# Nanobody edits against an OmpA family protein

A loop phenylalanine stands out at this site on a bacterial OmpA family protein, offering an aromatic surface alongside a nearby tyrosine. The rest of the site spans a helix face and several strands. The binder is a 123-residue nanobody, and both chains are numbered sequentially rather than by an antibody scheme. All structures and effects here come from comparing computed models, and none is measured.

Target: MPTPNLTSETPESVTPAGPPPPARVEDTPVRESEVITEDGISTRDLEDLNRNSPLQPVFYGLDSSELDETGRAIVTSNAQVLKKYPGWAITVEGHCDERGTAEYNLALGELRAIAVKNYLVSLGIAPARILTVSYGKEFPFDSGHHDAAWAKNRRAHFVITSK

Starting nanobody: EVQLVESGGGVVQPGGSLRLSCAASGFSINQISLYWYRQAAGIERELIASIPLNGYARYVDSVKGRFTISRDNSENTMYLQMNSLRAEDTGLYYCASLVETTTDGGLKLKAYWGQGTLVTVSS

Predicted starting complex, target first:
């Protein structure tokens, strides 16, 4: 069967738009429609911002949810961005490579996301700004079946979910 | 005790609709992400939809535009609205969640699955 392709969509059901909002387009036709001249990051819509995100992913070793020195440096850098934009809320997505059961990887992905959240909180980011979700092995960043692909899939990925 | 109970499965003709429910007990769904999986005969179960706490739903391509995941925190229940059903949607549908279990040694997470509700799409 074809590989699933998870598309990012705007939140449904909770907006004031009434009945379920339409599933959304991730290919935004942004044309510099904002005439506001603040820094470019603060005025961009979420889809555009996430396409070229200032928040970098954190990578993990096999079967590990432990932040190493490189991971902690990345989270520290992301924390600085979050302090610069205090109105942002984020979701940290936990991801795994394909090896192991769906059940095992769902839990491992969440532990990876929680490790990032806990470190961000220790750096002064309010917990209410940080949500976690696990996608286990279900949405690979690289669908290859080799070490280089698996390394890309073992990550915590940052999504800006409100400004 | 943590439980997830799916309901709403049944037999439907191609092009038809079904709405699945996932009632949770023993924990509150308003603080965690929720998932729908399906399992066709002889295949490993696959994730088809997710809804994190912030309400951003995510779908696999095969169901995008036809299925809608939602939650009702006041009823502690998640839903999957399935429209334009196809024969390949036949399978056992599970809801899933990760629930924190605390032990003396620290934080642990456990994946909980319902028993599944069967959806059969046949003419």
């Amino acid at each position: 069967m074809p590989t699933p392709n998870l598309t990012s969509e705007t939140p449904e059901s909770v907006t004031p738009a009434g009945p379920p909002p339409p599933a959304r387009v991730e290919d935004t036709p942004v044309r510099e429609s904002e005439v506001i001249t603040e820094d470019g990051i603060s005025t961009r819509d979420l889809e555009d911002l996430n396409r070229n995100s200032p928040l970098q992913p954190v990578f993990y070793g096999l079967d590990s949810s432990e932040l190493d020195e490189t991971g902690r440096a990345i989270v520290t850098s992301n924390a600085q961005v979050l302090k610069k934009y205090p109105g942002w809320a984020i979701t940290v997505e936990g991801h795994c490579d394909e090896r192991g059961t769906a059940e095992y990887n769902l839990a491992l992905g969440e532990l990876r996301a929680i490790a990032v959240k806990n470190y961000l909180v220790s750096l002064g980011i309010a917990p209410a700004r940080i949500l976690t979700v696990s996608y286990g092995k279900e949405f690979p960043f690289d669908s290859g079946h080799h070490d280089a692909a698996w390394a890309k899939n073992r990550r915590a990925h940052f999504v800006i979910t409100s400004k | 005790e943590v439980q997830l109970v799916e309901s709403g499965g049944g037999v439907v003709q191609p092009g038809g609709s079904l709405r699945l429910s996932c009632a949770a007990s023993g924990f509150s769904i308003n603080q965690i992400s929720l998932y729908w999986y399906r399992q066709a005969a002889g295949i490993e179960r696959e994730l088809i939809a997710s809804i994190p706490l912030n309400g951003y739903a995510r779908y696999v391509d095969s169901v995008k535009g036809r299925f809608t995941i939602s939650r009702d925190n006041s009823e502690n229940t998640m839903y999957l609205q399935m429209n334009s059903l196809r024969a390949e949607d036949t399978g056992l549908y599970y809801c899933a969640s990760l629930v924190e279990t605390t032990t003396d040694g620290g934080l642990k997470l456990k994946a909980y699955w319902g028993q599944g509700t069967l959806v059969t799409v046949s003419s």

In the starting model, Ser33 and Tyr35 of the binder's CDR1 hydrogen-bond to the backbone of target Thr132 and Ser134. CDR2 meets target Leu131, Thr161 and the aromatic pair Tyr135 and Phe139, while three CDR3 leucines lie against the helix. Each trial is compared with the baseline, the best design up to that point.

1. Variant N54D+Y56F, modelled against the target, shows a large loss in affinity. In the baseline's CDR2, Asn54 rests on target Leu131, and Tyr56 both touches target Thr161 and hydrogen-bonds to its backbone. The variant has no reliable pose. A new charge beside a leucine or the missing tyrosine hydroxyl could be responsible, but the trial cannot separate them. The starting design remains the baseline.

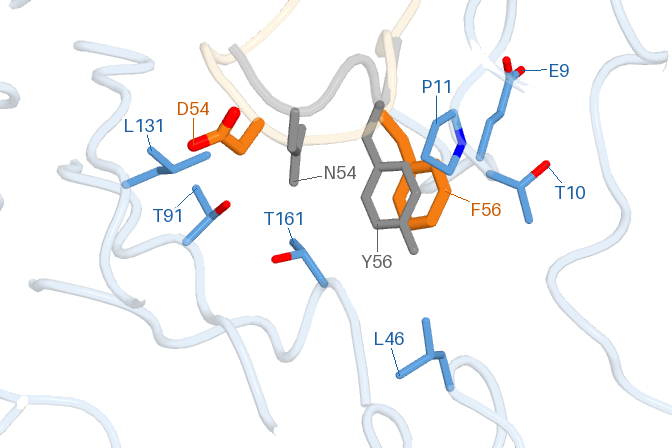
N54D+Y56F laid onto the earlier pose near target Leu131 and Thr161, with old side chains gray, new ones orange and target residues blue. Each close-up shows one of several predicted models, with close polar atoms joined by dashes; the text goes by what most predictions agree on, which may be fewer bonds.

2. Once S33G+G55S+R58F is made, the binder is predicted to grip more loosely than the baseline. The pose is different, and Gly33 lacks the serine's hydrogen bond to target Thr132. In CDR2, Phe58 still lies on target Tyr135 and Phe139 but cannot reproduce the arginine's salt bridge to target Glu93, and position 55 has no lasting contact in either form. Either lost polar bond may contribute. The edits are dropped.

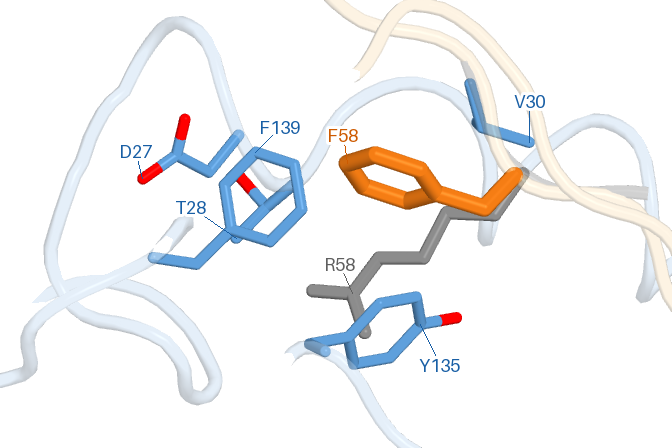
R58F beside target Tyr135 and Phe139, with the old binder laid onto the new pose.

3. L53P in the binder is expected to raise affinity for the target. Proline takes over the leucine's contact with target Leu131, the pose shifts, and framework Trp113 gains a contact with target Leu106. Proline keeps a nonpolar surface while restricting the backbone, so it may hold CDR2 in a shape that seats the whole binder better. L53P joins the baseline.

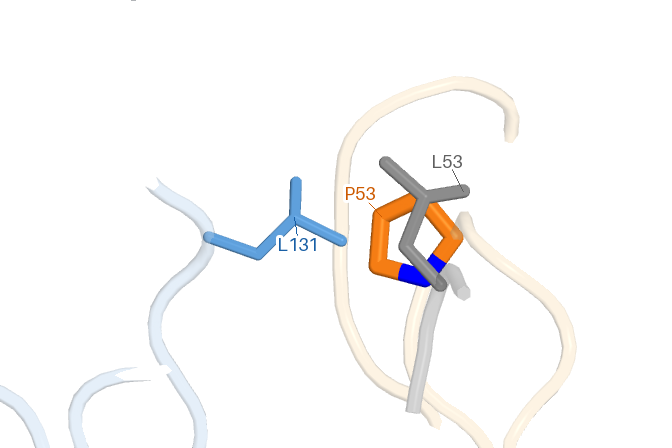
L53P beside target Leu131.

4. For variant S33I+R58K+K108E, the prediction is a large loss in affinity. Ile33 touches target Val133 but has no hydroxyl for the bond to target Thr132. Lys58 preserves the arginine's salt bridge and aromatic contacts, and CDR3 position 108 stays out of steady contact. As the pose moves, binder Tyr35 leaves target Val133 and binder Trp113 leaves target Leu106. The contacts cast most suspicion on Ile33, without isolating it. Nothing is kept.

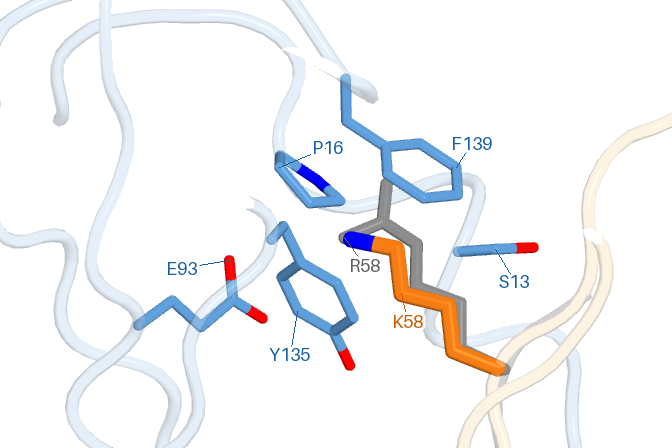
R58K near target Glu93, Tyr135 and Phe139, with the old binder laid onto the new pose.

5. With Y56R+L98P made, the binder is predicted to hold the target more tightly than the baseline does. Arg56 keeps the hydrogen bond to the backbone of target Thr161 and adds packing against that residue, as suits a long side chain tipped with donors. In CDR3, Pro98 retains the leucine's contacts with target Leu106 and Glu110 but gives up Ala107, and the pose shifts. Better packing at 56 or a stiffer CDR3 could explain the gain. Both edits carry forward.

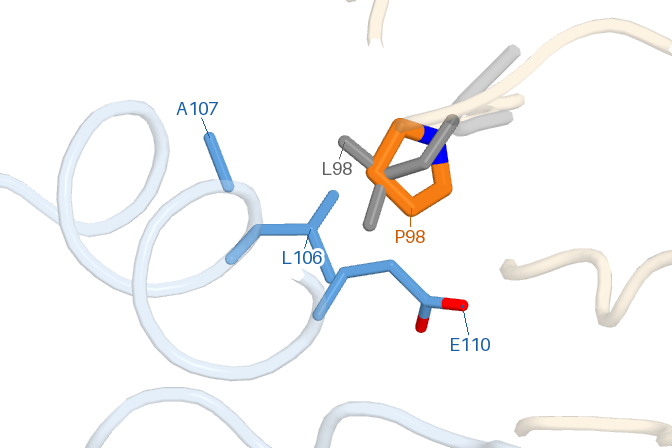
L98P against target Leu106, Ala107 and Glu110, with the old binder laid onto the new pose.

6. P53L+G55A+R58H is expected to lower affinity sharply. The variant cannot be placed with confidence, so its contacts are unknown. These CDR2 edits undo the helpful proline beside target Leu131, add a methyl to a glycine that has no steady contact, and shorten the side chain that reaches target Glu93, Tyr135 and Phe139. Histidine, mostly uncharged, is probably a poor stand-in for arginine, though any of the edits may contribute. The baseline stands.

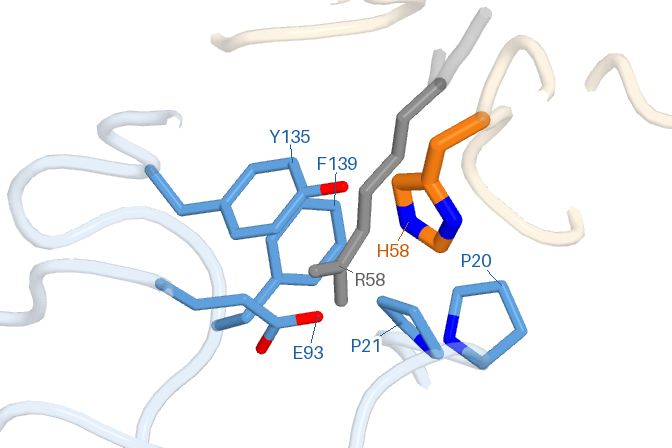
R58H near target Glu93, Tyr135 and Phe139.

7. Variant R58L shows a large computed loss in affinity. This single edit leaves no dependable pose, which shows how much the modelled complex relies on binder Arg58. Arginine can lay its long chain and flat, charged tip against target Tyr135 and Phe139 while pairing with target Glu93. Leucine has neither the reach nor the charge, so hydrophobicity alone appears insufficient. Arg58 stays.

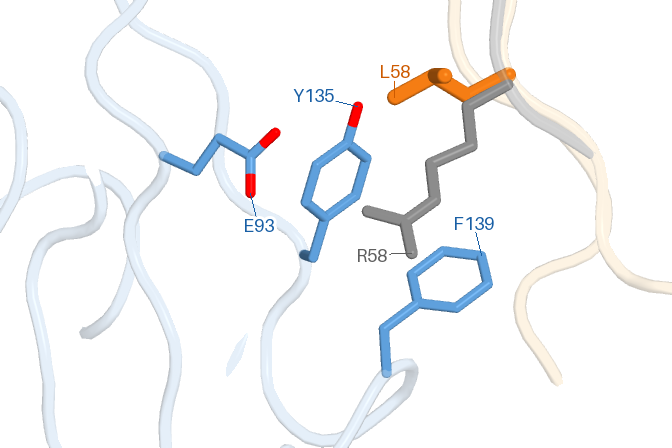
R58L laid onto the earlier pose, with target Glu93, Tyr135 and Phe139.

8. Once S28T+A57T+T103I is made, the modelled grip is tighter than the baseline's. The edits fall in CDR1, CDR2 and CDR3 respectively, and none of these positions holds a contact before or after. The pose shifts, and binder Leu109 picks up target Ala107. All the new residues are β-branched and might influence loop shape, but the contacts do not reveal which edit helps. All three enter the baseline.

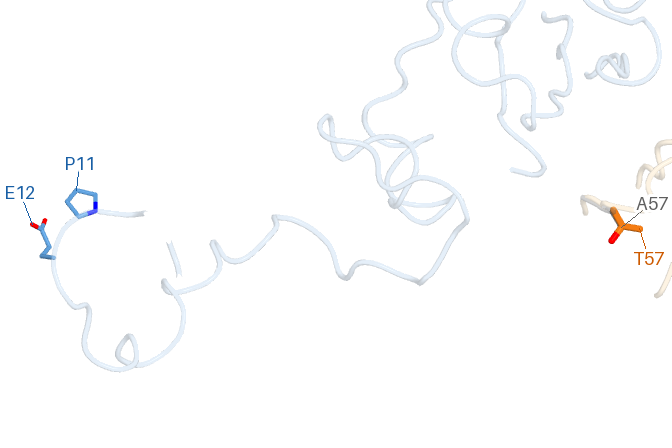
A57T with target Pro11 and Glu12.

9. S33R+Y59D+L109K in the binder is expected to lower affinity greatly. No trustworthy pose emerges. In the baseline, Ser33 fits against target Thr132 and Val133, CDR2 Tyr59 grazes target Phe139, and CDR3 Leu109 covers target Ala107, Glu110 and Leu111. Each edit puts a charge where a neutral residue meets the target, and arginine may also be too large for position 33. The set is discarded.

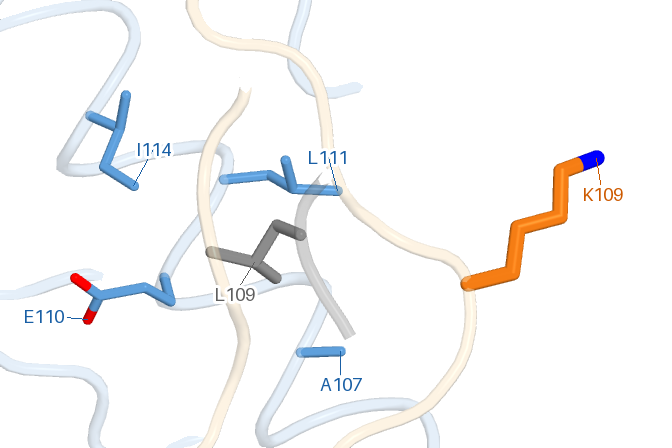
L109K laid onto the earlier pose near target Ala107, Glu110, Leu111 and Ile114.

10. Variant S50G+E100R gives a large predicted loss in affinity. In CDR2, Gly50 loses the serine's faint touch on target Tyr135, while CDR3 Arg100 settles on target Ile114, which the glutamate only brushes. Binder Ser33 leaves target Val133. Yet binder Tyr35 gains target Tyr135, binder Asn54 hydrogen-bonds to target Thr91, and binder Arg58 recovers the salt bridge to target Glu93 that the baseline now lacks. These mostly added contacts do not explain the result. Neither edit is kept.

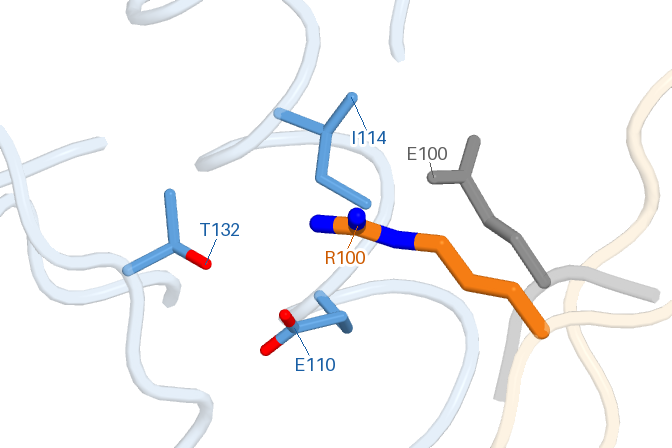
E100R near target Glu110, Ile114 and Thr132.

11. With S33T+R56L+L109W made, the binder is predicted to grip about as tightly as the baseline. Thr33 keeps a hydroxyl, and with it the serine's bond to target Thr132, while still touching target Val133. Leu56 rests on target Thr161 but loses the hydrogen bond. In a shifted pose, the larger Trp109 trades target Ala107 for Ile114 further along the helix. The edits may each be neutral or may offset one another. The baseline is unchanged.

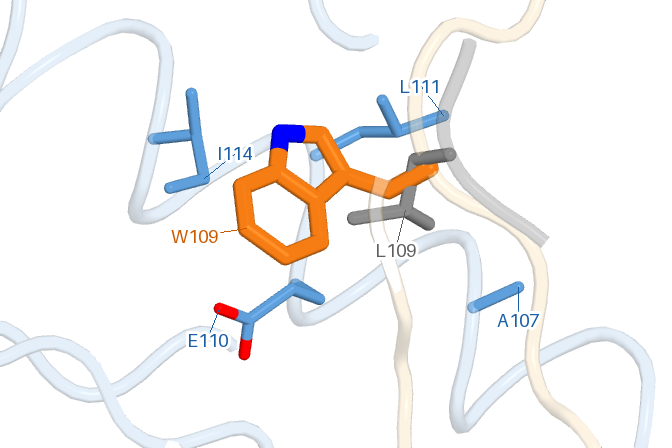
L109W against target Ala107, Glu110, Leu111 and Ile114.

12. Q31E+I32Y+S33T, all in CDR1, is expected to raise affinity. Positions 31 and 32 make no steady contact in either form. Thr33 stays against target Val133, this time without the bond to target Thr132. Framework Glu44 gains target Ala102, while binder Arg56 loses its hydrogen bond to target Thr161. The contacts give no clear reason for the gain, though a better-shaped CDR1 is possible. The three edits are adopted together.

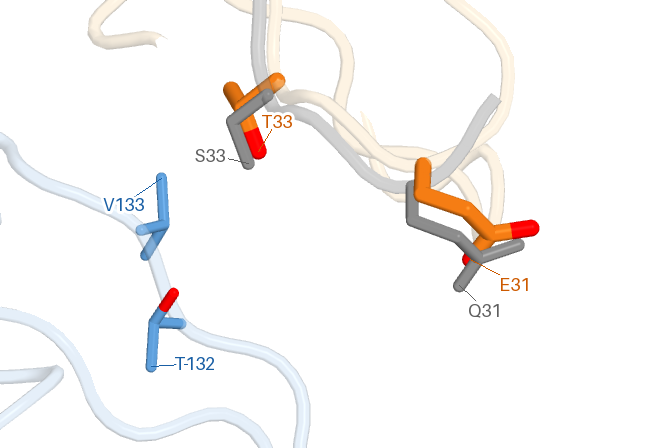
S33T and Q31E with target Thr132 and Val133.

13. Variant N54V, modelled against the target, shows a loss in affinity. Valine touches target Leu131 as asparagine does, but the pose moves, parting binder Glu44 from target Ala102 and binder Arg56 from target Thr161. A nonpolar residue looks like a natural partner for leucine, yet asparagine tolerates turn conformations that valine resists, and that may matter more in CDR2. Asn54 is retained.

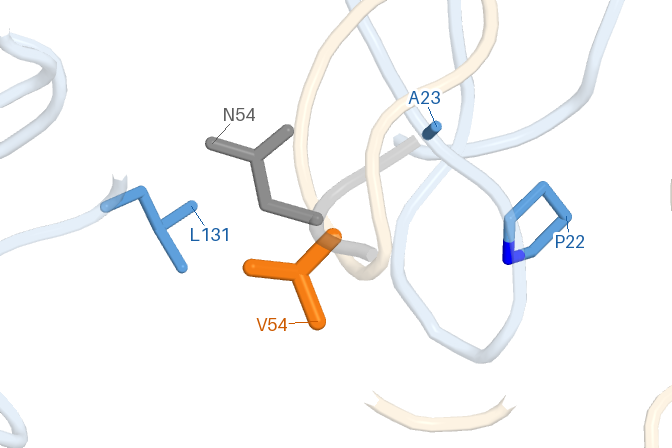
N54V near target Pro22, Ala23 and Leu131, with the old binder laid onto the new pose.

14. Once T33I is made, the binder is predicted to grip far more loosely than the baseline. Thr33 sits against target Val133, whereas the isoleucine variant has no convincing pose. Both residues are β-branched, so the likely problem is the exchange of a hydroxyl for a bulkier nonpolar group beside the target strand. This strengthens the suspicion about Ile33 in trial 4. Thr33 stays.

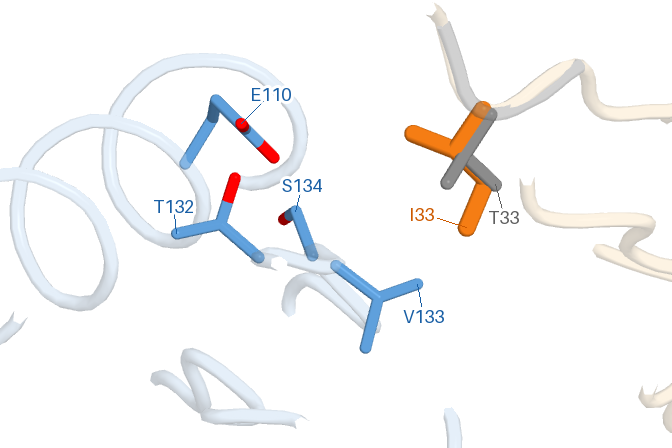
T33I laid onto the earlier pose near target Thr132, Val133 and Ser134.

15. Y59V+L109Y+A111F is expected to lower affinity for the target. Val59 loses a glancing contact with target Phe139. In CDR3, Phe111 presses on target Leu106, Ala107 and Glu110, where alanine hardly reaches the helix. However, the pose shifts, Tyr109 leaves target Glu110 and Leu111 for Ile114, and binder Pro98 loses target Leu106. The two new rings may displace existing packing more than they add to it. None of the edits carries forward.

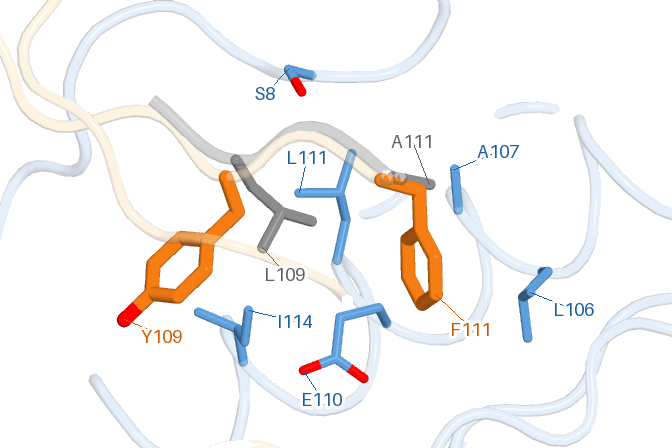
L109Y+A111F near target Leu106, Ala107, Glu110, Leu111 and Ile114, with the old binder laid onto the new pose.

16. For variant Y35T+R56K+L109I, the computed loss in affinity is large. Binder Tyr35 links helix and strand, touching target Leu106, Val133 and Ser134 and hydrogen-bonding to the Ser134 backbone. The much shorter threonine keeps none of this. Lys56 only skims target Thr161, while Ile109 retains target Glu110 and Leu111 and adds Ile114. In the shifted pose, binder Glu44 leaves both target Ala102 and the like-charged Glu103. Losing Tyr35 is the likeliest cause, although it is not tested alone. The baseline holds.

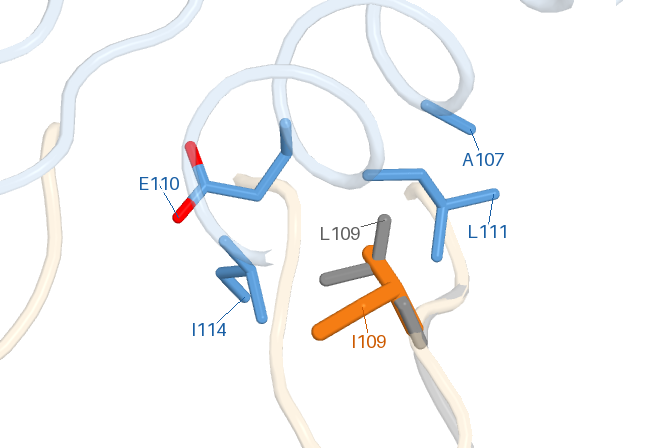
L109I near target Glu110, Leu111 and Ile114, with the old binder laid onto the new pose.

17. With S50T+N54H+R58Q made, the predicted grip is far looser than the baseline's. The variant's position on the target is uncertain. The edits enlarge CDR2 residues next to target Tyr135 and Leu131 and remove the arginine lying on target Tyr135 and Phe139. Baseline Arg58 has no salt bridge at this stage, so any share it has in the loss may reflect its fit against those rings. The edits are set aside.

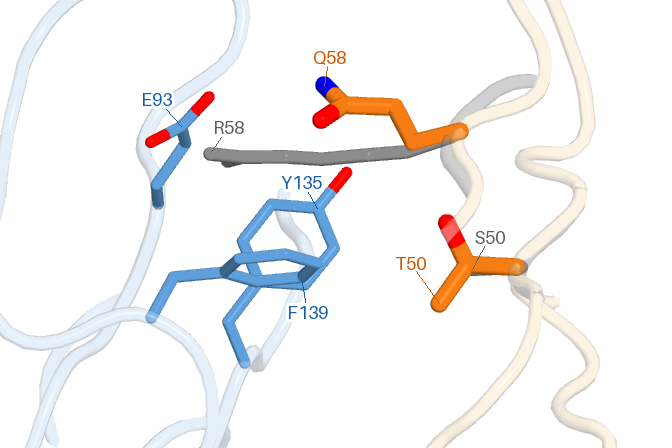
R58Q and S50T laid onto the earlier pose near target Glu93, Tyr135 and Phe139.

18. E100L in the binder is expected to leave affinity essentially intact. Glu100 in CDR3 only brushes target Ile114, and leucine makes no lasting contact. The negative charge therefore seems dispensable, and a nonpolar replacement appears to gain nothing without a surface to rest on. The baseline keeps Glu100.

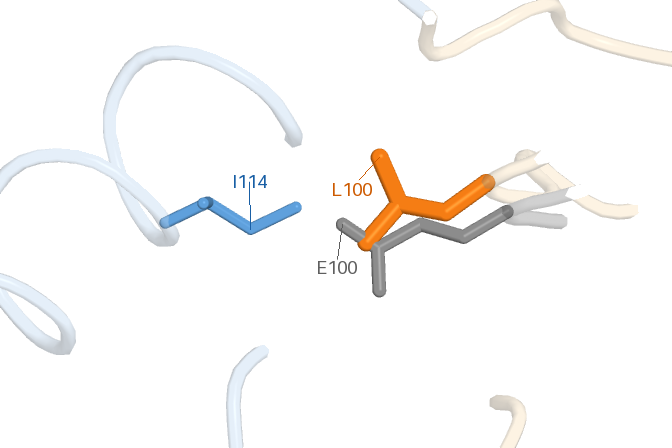
E100L near target Ile114.

The best design is the one from trial 12, carrying S28T+Q31E+I32Y+S33T+L53P+Y56R+A57T+L98P+T103I. Its interface is modelled with confidence, and its predicted binding is far better than that of the start.

Final nanobody: EVQLVESGGGVVQPGGSLRLSCAASGFTINEYTLYWYRQAAGIERELIASIPPNGRTRYVDSVKGRFTISRDNSENTMYLQMNSLRAEDTGLYYCASPVETTIDGGLKLKAYWGQGTLVTVSS

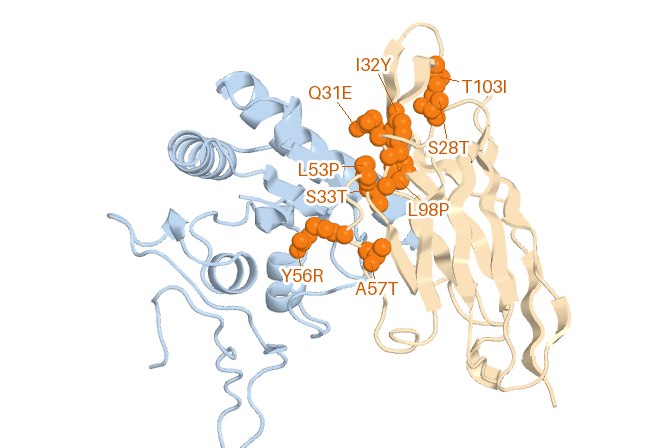
The whole final complex, with the target pale blue, the binder pale orange and side chains that differ from the start as orange spheres.

Along this target's strands, the predictions favor a small hydroxyl residue, serine or threonine, at binder position 33, and a tyrosine at 35 that reaches both the backbone of target Ser134 and the helix. In CDR2 they favor Pro53 and Asn54 beside target Leu131, and Arg58 across target Tyr135 and Phe139. Every variant that replaces Arg58 fares worse, although only leucine is tested alone. Binder Arg56 covers target Thr161, but its hydrogen bond appears optional.

On the helix, the favored design places compact, nonpolar Pro98 and Leu109 against target Leu106, Glu110 and Leu111, and tryptophan at 109 is tolerated in one combination. The unedited framework also carries part of the interface. Binder Tyr37 and Trp113 meet target Leu106, binder Leu47 and Val60 meet target Phe139, and binder Glu44 and Arg45 form salt bridges with target Lys137 and Glu103 respectively.

The predictions argue most directly against isoleucine at binder position 33, valine at 54 and leucine at 58. Combined edits also caution against shortening Tyr35, putting charges at 33, 59 and 109, or crowding the helix with several aromatic rings. Overall, they favor keeping the anchoring side chains and adjusting the loops around them, since added contacts alone do not reliably improve predicted affinity.